Engineer: The target is phosphoheptose isomerase from Candidatus Saccharibacteria.

Target sequence: MTELQQHIAAQTSVAQIERVLRQADYHITGVDSQRPWGGFVCIDPAQAGQFAVDFFAASGVEIKDKVDAPLSPKILFVRPGARLSWQYHHRRAELWRFLTAGAYYCSMSDELPPQSTLARAGDVVRLAAGERHRACGDAQHPTIIAELWQHTDPAHPSTEDDIVRVADDYQRQ

Starting binder sequence: SEEERRALAYAAFWLRLNIEAFAQAYLRSLRAVRAGQYGPEGIERIVENMEKRAEFLIERLEEIERRARRQ

Structure prediction before any mutation:
């Protein structure tokens, strides 16, 4: 992992992650630290190429620094033992890189798989639009994920409201 | 032209990322079915959703082809 990835991986709050990203000259367009499972920091899409270089280099995913594509970068922070909803999106695919260990589920079925997939720091997951998925925090430490949205319709980009929650530990359906 | 080259690069990059995501979802689905993770209803849901994604990719390819012909 790079120096920046290691620095982000060491943080224990959304606010600390935001600070590190600003120090690395990222323009932050949104912060949410109040999700029941944790939160996230949104980065200006104009810097998606820089984000891809910083967080997805040597990942097996080839994203060039001069990408002319509808991408939206963010960093997810998942509290120890917390889980995001079992969810899918209509207008985006997602690329994840786990910066710290955690787990996830993914399936084209509405049924949650019987076992989660363990993820180590550095692991990359590609999720199709319409594919159900759920990120899971490690039991002992925060799980931090670099996330890159790949909008499927540039005329109607995906948003935080483009979500179908099939199941939710926090009853936000 | 530079605009045409940029539009083609965008289309190729877009298709590549979507094909990779689809292929991984497809492989995960086949492996899960082979492992017996789903009953008949779950398998039918997987097939339905994979069909929708395949049709989406075909539509995007056709749209890219139409745009290239307008140039």
């Amino acid at each position: 992992m790079t120096e920046l990835q290691q620095h982000i991986a060491a943080q224990t709050s959304v606010a600390q992650i935001e600070r590190v990203l600003r120090q690395a000259d990222y323009h932050i367009t949104g912060v949410d630290s109040q999700r029941p499972w944790g939160g996230f920091v949104c980065i200006d899409p104009a810097q998606a190429g820089q984000f891809a270089v910083d967080f997805f280099a040597a990942s097996g995913v080839e994203i060039k620094d001069k990408v002319d594509a509808p991408l939206s970068p963010k960093i997810l922070f998942v509290r120890p033992g917390a889980r995001l909803s079992w969810q899918y999106h209509h207008r985006r695919a997602e690329l994840w890189r786990f910066l710290t260990a955690g787990a996830y589920y993914c399936s084209m079925s509405d049924e949650l798989p019987p076992q989660s997939t363990l993820a180590r720091a550095g692991d990359v997951v590609r999720l199709a639009a319409g594919e159900r998925h759920r990120a899971c925090g490690d039991a002992q430490h925060p799980t931090i994920i670099a996330e890159l949205w790949q909008h499927t319709d540039p005329a109607h980009p995906s948003t935080e409201d483009d979500i179908v929650r099939v199941a939710d530990d926090y009853q936000r359906q | 032209s530079e605009e045409e080259r940029r539009a083609l690069a965008y289309a190729a990059f877009w298709l590549r990322l979507n094909i990779e995501a689809f292929a991984q979802a497809y492989l995960r689905s086949l492996r899960a079915v082979r492992a017996g993770q789903y009953g008949p209803e779950g398998i039918e849901r997987i097939v339905e959703n994979m069909e929708k994604r395949a049709e989406f990719l075909i539509e995007r390819l056709e749209e890219i082809e139409r745009r290239a012909r307008r140039q």

Analyst: All structures and binding effects discussed here are computed, not measured.

Engineer: Might the A21V+R45F candidate be expected to bind more poorly than the starting design?

Analyst: Yes, far poorer binding is expected. The binder's Ala21, on helix 1, rests against target Ala128, and its Arg45, on helix 2, forms a salt bridge with target Asp110. Valine adds bulk and phenylalanine removes the charge, but the candidate has no reliable placement, and either substitution could be responsible.

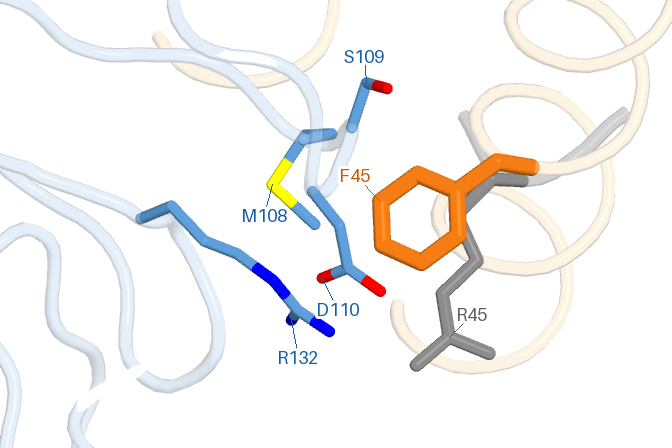
R45F overlaid on the earlier pose near target Met108, Ser109, Asp110 and Arg132, with the old side chain gray, the new one orange and target residues blue. Dashes in these pictures mark polar contacts in a single prediction; the text follows the consensus of the predictions, so the two can differ.

Engineer: Does G42R make this a better binder in the predictions?

Analyst: No, a much worse one. The binder's Gly42, on helix 2, only grazes target Ser109. With arginine, no convincing complex emerges, perhaps because a long side chain cannot fit so close to that target loop.

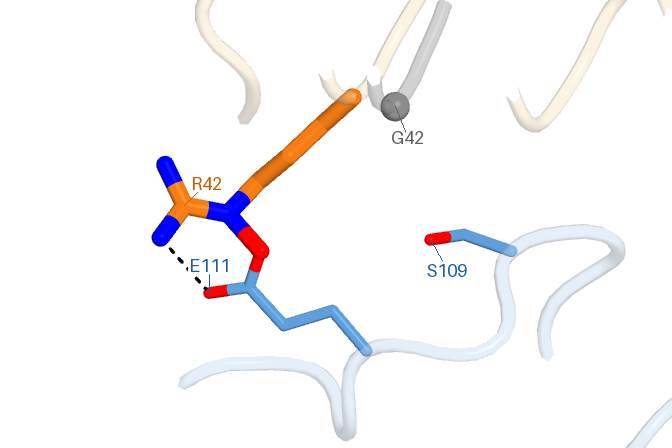
G42R beside target Ser109 and Glu111.

Engineer: Does predicted binding survive R16K+R28W intact?

Analyst: No, it weakens sharply, and the binder's position becomes uncertain. On its first helix, Arg16 has no lasting target contact. Arg28, however, lies against target Cys106, hydrogen-bonds to the Arg126 backbone and pairs with Glu131. Tryptophan cannot supply that charge, which makes it the likelier cause, though this pair doesn't isolate it.

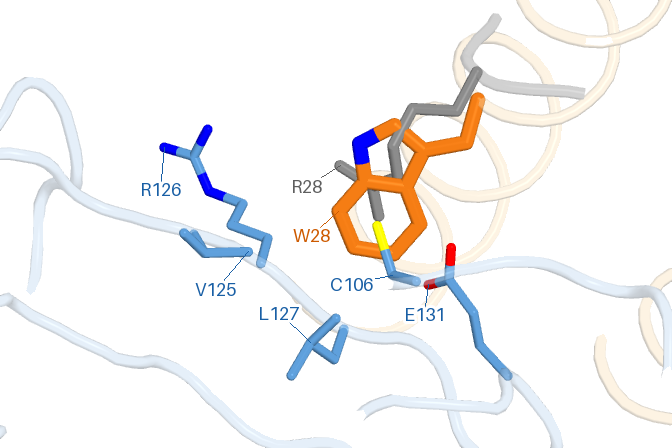
R28W overlaid on the earlier pose, with target Cys106, Val125, Arg126, Leu127 and Glu131.

Engineer: How would you tag the forecast for Q37M+N49V: better, worse or tie?

Analyst: Worse, by a wide margin. Gln37, in the binder's connecting loop, touches target Pro114. Asn49, on helix 2, sits against target Met108 and hydrogen-bonds to its backbone, which valine's side chain cannot do. The candidate finds no dependable pose, and the two effects can't be separated.

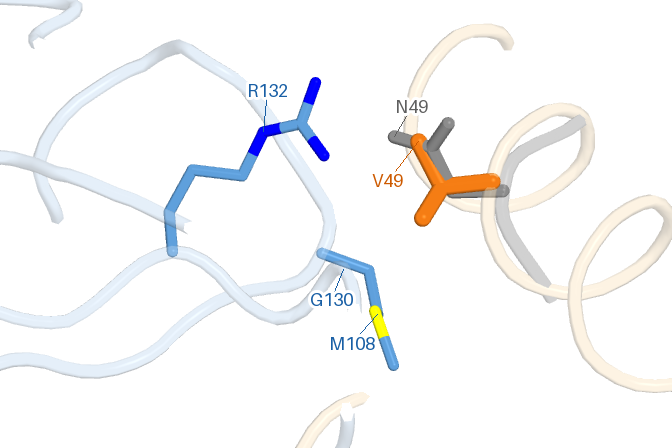
N49V near target Met108, Gly130 and Arg132.

Engineer: What would you expect R28N to do to binding strength, if anything?

Analyst: Probably weaken it greatly. This time binder Arg28 changes alone, and the model again cannot place the binder with confidence. Asparagine is polar but short and neutral. Together with the tryptophan result, that suggests a need for both reach and positive charge to engage the target's Arg126 backbone and Glu131.

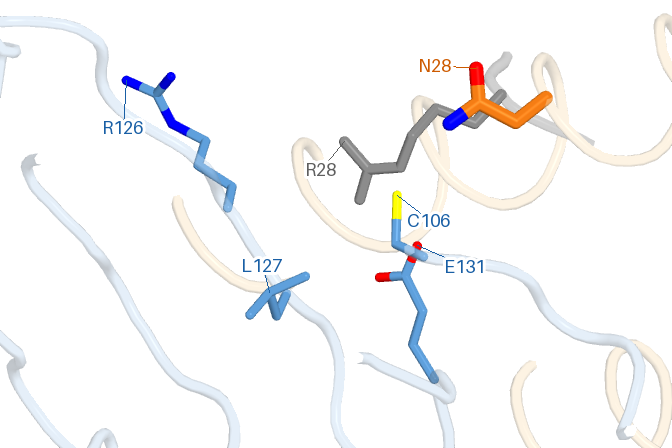
R28N with target Cys106, Arg126, Leu127 and Glu131.

Engineer: Is predicted binding preserved, improved or reduced following R45Y+R53L?

Analyst: Reduced, with a shifted pose. Binder Tyr45 gives up the Asp110 salt bridge, hydrogen-bonds to target Ser107 and the Glu111 backbone, and lies along the loop through Pro114. Further along helix 2, Arg53 touched target Ala129 and bonded to its backbone, whereas Leu53 rests on Met108. Binder Phe13 also leaves target Ile63 and Leu71. The new contacts apparently don't repay the losses.

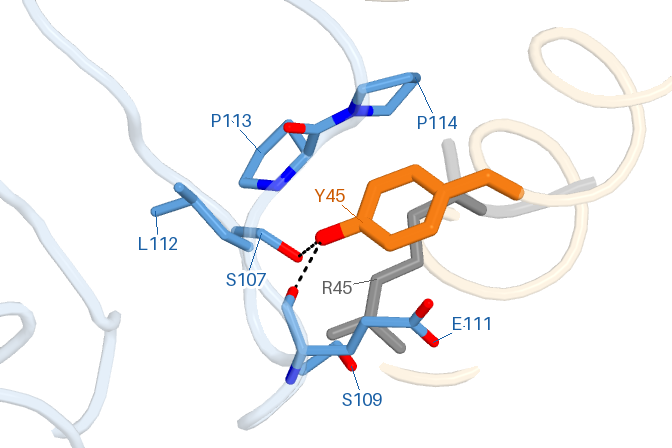
R45Y with the old binder overlaid on the new pose, beside target Ser107, Ser109, Glu111, Leu112, Pro113 and Pro114.

Engineer: Might the F22W candidate be expected to bind more poorly?

Analyst: Yes, it should bind less well. The binder's Phe22, on helix 1, only brushes target Ala128, and the tryptophan version has no trustworthy pose. So slight a contact doesn't explain the loss; a larger ring might disturb the binder's own packing.

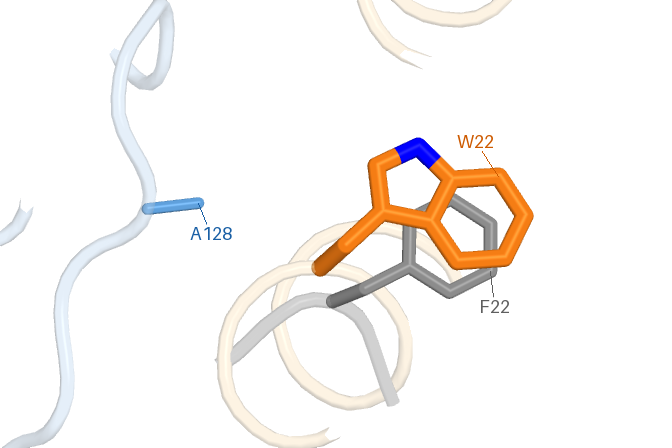
F22W next to target Ala128.

Engineer: Does A25Y+F56H give a better predicted binder?

Analyst: No, a far worse one, with no settled placement. Binder Ala25, on helix 1, sits against target Met108, and Phe56, on helix 2, against target Thr152. Tyrosine may crowd the first site, or the more polar histidine may suit the second poorly.

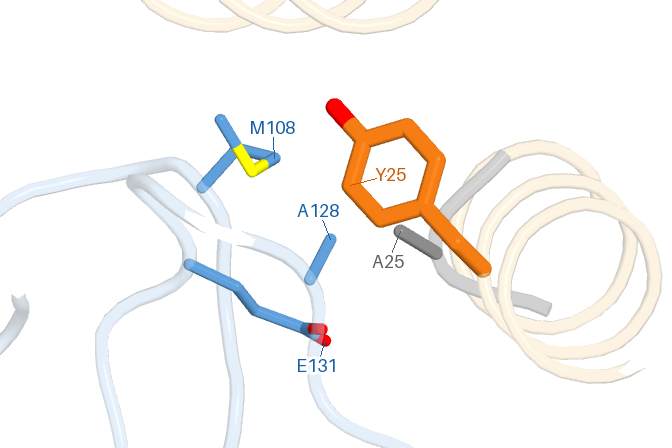
A25Y among target Met108, Ala128 and Glu131.

Engineer: Does modelled binding survive N49F intact?

Analyst: No, it falls steeply, and the pose is unresolved. This isolates binder Asn49. Phenylalanine, like valine earlier, cannot hydrogen-bond to the target's Met108 backbone, so I infer that a compact polar group suits this spot better than hydrophobic surface.

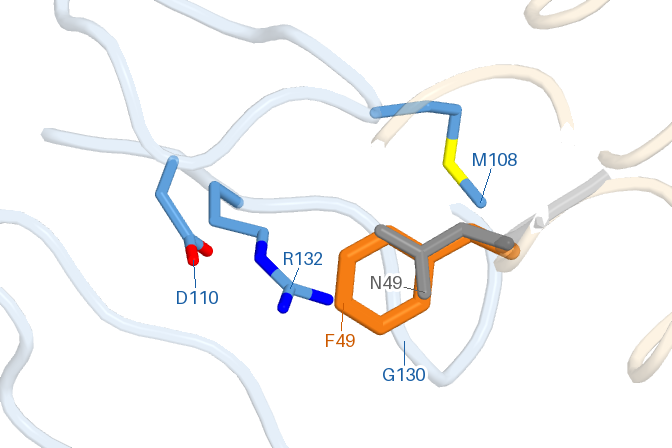
N49F overlaid on the earlier pose, with target Met108, Asp110, Gly130 and Arg132.

Engineer: Is the prediction for A25F+R45M better, worse or a tie?

Analyst: Much worse, without a credible pose. The binder again puts a ring where Ala25 met target Met108, and neutral methionine cannot replace Arg45's salt bridge to target Asp110. Both fit earlier patterns, but neither position has been changed alone.

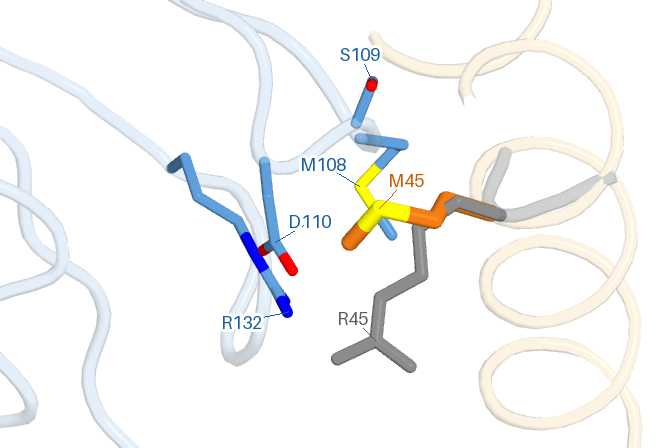
R45M overlaid on the earlier pose, near target Met108, Ser109, Asp110 and Arg132.

Engineer: What would you expect from R53W+R60Q?

Analyst: Probably stronger binding, so this becomes the incumbent. Like arginine, binder Trp53 touches target Ala129 and hydrogen-bonds to its backbone, and it also reaches Thr152. Unlike leucine, tryptophan offers both a broad face and a hydrogen-bond donor, which may help. Later on helix 2, Arg60 skimmed Thr152, while Gln60 has no persistent contact. The pose shifts too, bringing binder Tyr10 onto target Ile63 and taking Ala25 off Met108. Neither substitution can be credited alone.

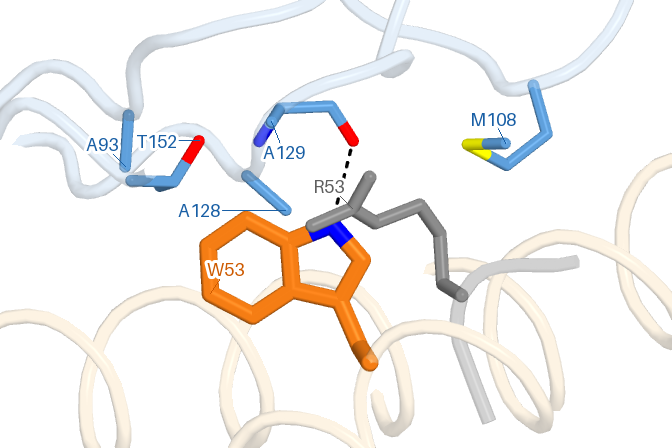
R53W with target Ala93, Met108, Ala128, Ala129 and Thr152.

Engineer: With Y10L added to that incumbent, is predicted binding preserved, improved or reduced?

Analyst: Greatly reduced. The binder's Tyr10, early in helix 1, spreads across target Ile63, Lys66 and Val67. Leucine keeps only Val67, so it seems too small to cover this loop as the ring does.

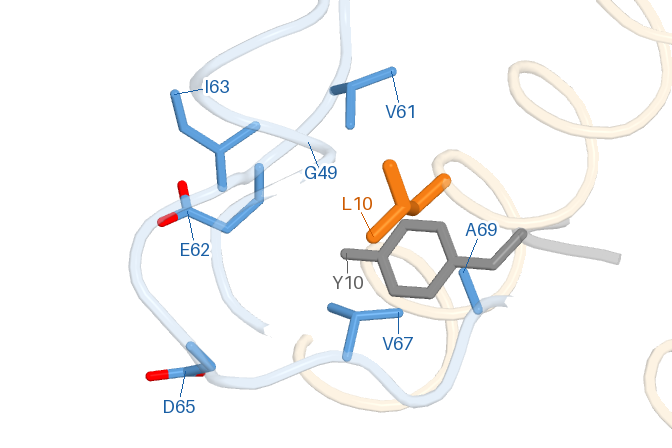
Y10L near target Gly49, Val61, Glu62, Ile63, Asp65, Val67 and Ala69.

Engineer: Might the W14V candidate be expected to bind more poorly?

Analyst: No, it should bind far better, and it becomes the incumbent. Binder Trp14, on helix 1, lay against target Pro70, Leu71 and Gln150 and hydrogen-bonded to the His151 backbone. Valine loses the bond but keeps that packing. Meanwhile, binder Asn18 gains a hydrogen bond to the Gln150 backbone, Gln37 meets target Pro114 and Ile46 meets Ser109, although Tyr10 and Phe13 shed some contacts. The smaller side chain may let the binder seat more comfortably.

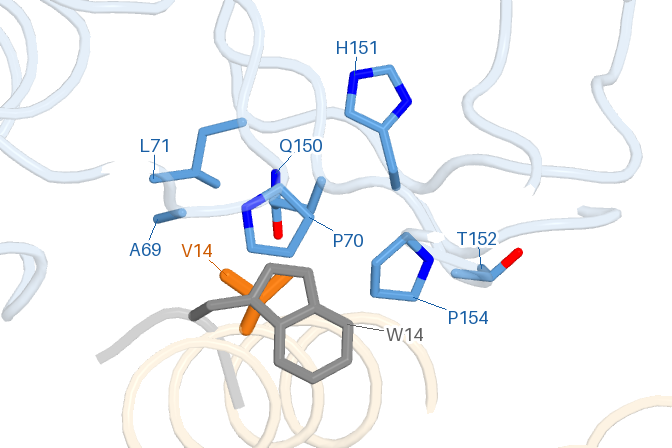
W14V with target Ala69, Pro70, Leu71, Gln150, His151, Thr152 and Pro154.

Engineer: Does Y38R make it a better predicted binder?

Analyst: No, it's about the same, so the incumbent stays. Tyr38, in the binder's loop, hydrogen-bonds to target Ser107 and touches Ser109. Arginine bonds to target Gln115 instead, in a different pose, so the tie doesn't show that the original contacts are dispensable.

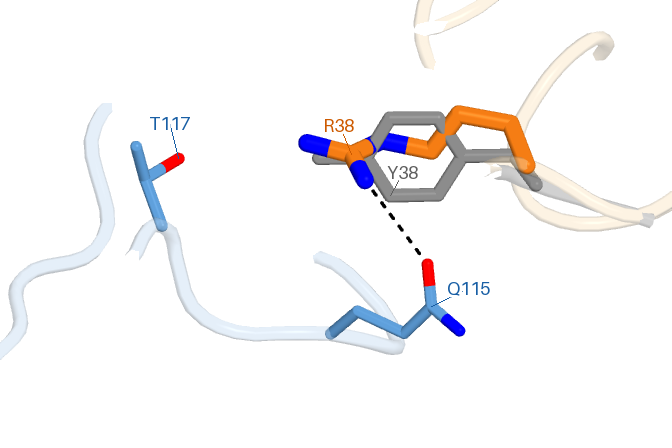
Y38R with the old binder overlaid on the new pose, beside target Gln115 and Thr117.

Engineer: Does predicted binding survive E20R+F22Y intact?

Analyst: No, it weakens severely. Binder Glu20, on helix 1, forms a salt bridge with target Arg126. Arg20 bonds to the target's Ser59 backbone but puts a positive charge against Arg126. Tyr22 scarcely meets target Ala128, much like Phe22. Binder Val14 also loses target Leu71 and Gln150, and Asn18 loses its backbone bond. Repulsion is a plausible cause, but enlarging Phe22 was unfavorable before and may contribute.

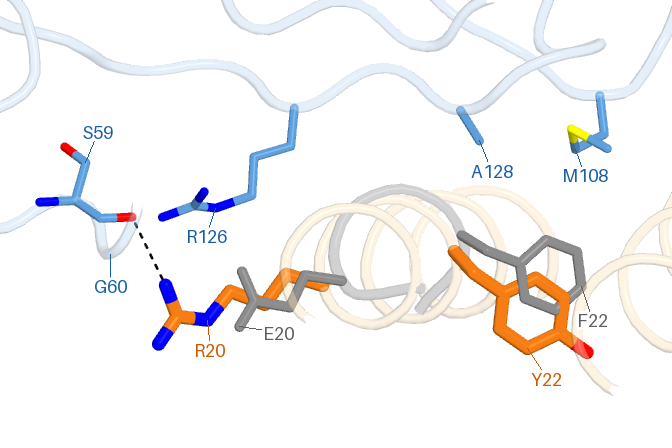
E20R+F22Y with target Ser59, Gly60, Met108, Arg126 and Ala128.

Engineer: Which design comes out best overall?

Analyst: The one carrying W14V+R53W+R60Q. It is predicted to bind far better than the start, with a confidently modelled interface.

Final binder sequence: SEEERRALAYAAFVLRLNIEAFAQAYLRSLRAVRAGQYGPEGIERIVENMEKWAEFLIEQLEEIERRARRQ

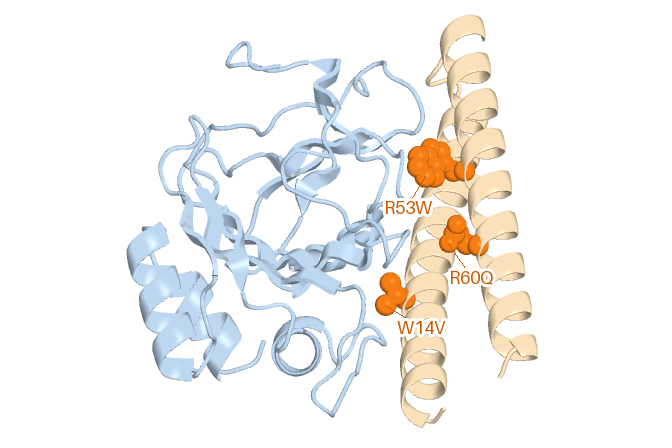
The whole final complex, with the target pale blue, the binder pale orange and side chains that differ from the start as orange spheres.

Engineer: What does this target want from a binder?

Analyst: On helix 1, the predictions favor an aromatic ring at position 10, now over target Val67, Asp68 and Ala69, and a compact hydrophobic residue at 14 against Pro70, Leu71 and Gln150, with Asn18 bonding to the Gln150 backbone. They favor long, positive Arg28 for target Glu131 and the Arg126 backbone and, less certainly, negative Glu20 opposite Arg126.

On helix 2, they favor glycine at 42 and polar Asn49 for the target's Met108 backbone, with Ile46 and Met50 packing on that methionine. Support for Arg45 opposite target Asp110, and for Trp53, finally against His90, Ala129 and Gly130, comes only from paired substitutions.

They disfavor leucine at 10, neutral replacements at 28, hydrophobic ones at 49, a long side chain at 42 and a larger ring at 22. More tentatively, they argue against extra bulk at 21 and 25 and a positive charge facing target Arg126.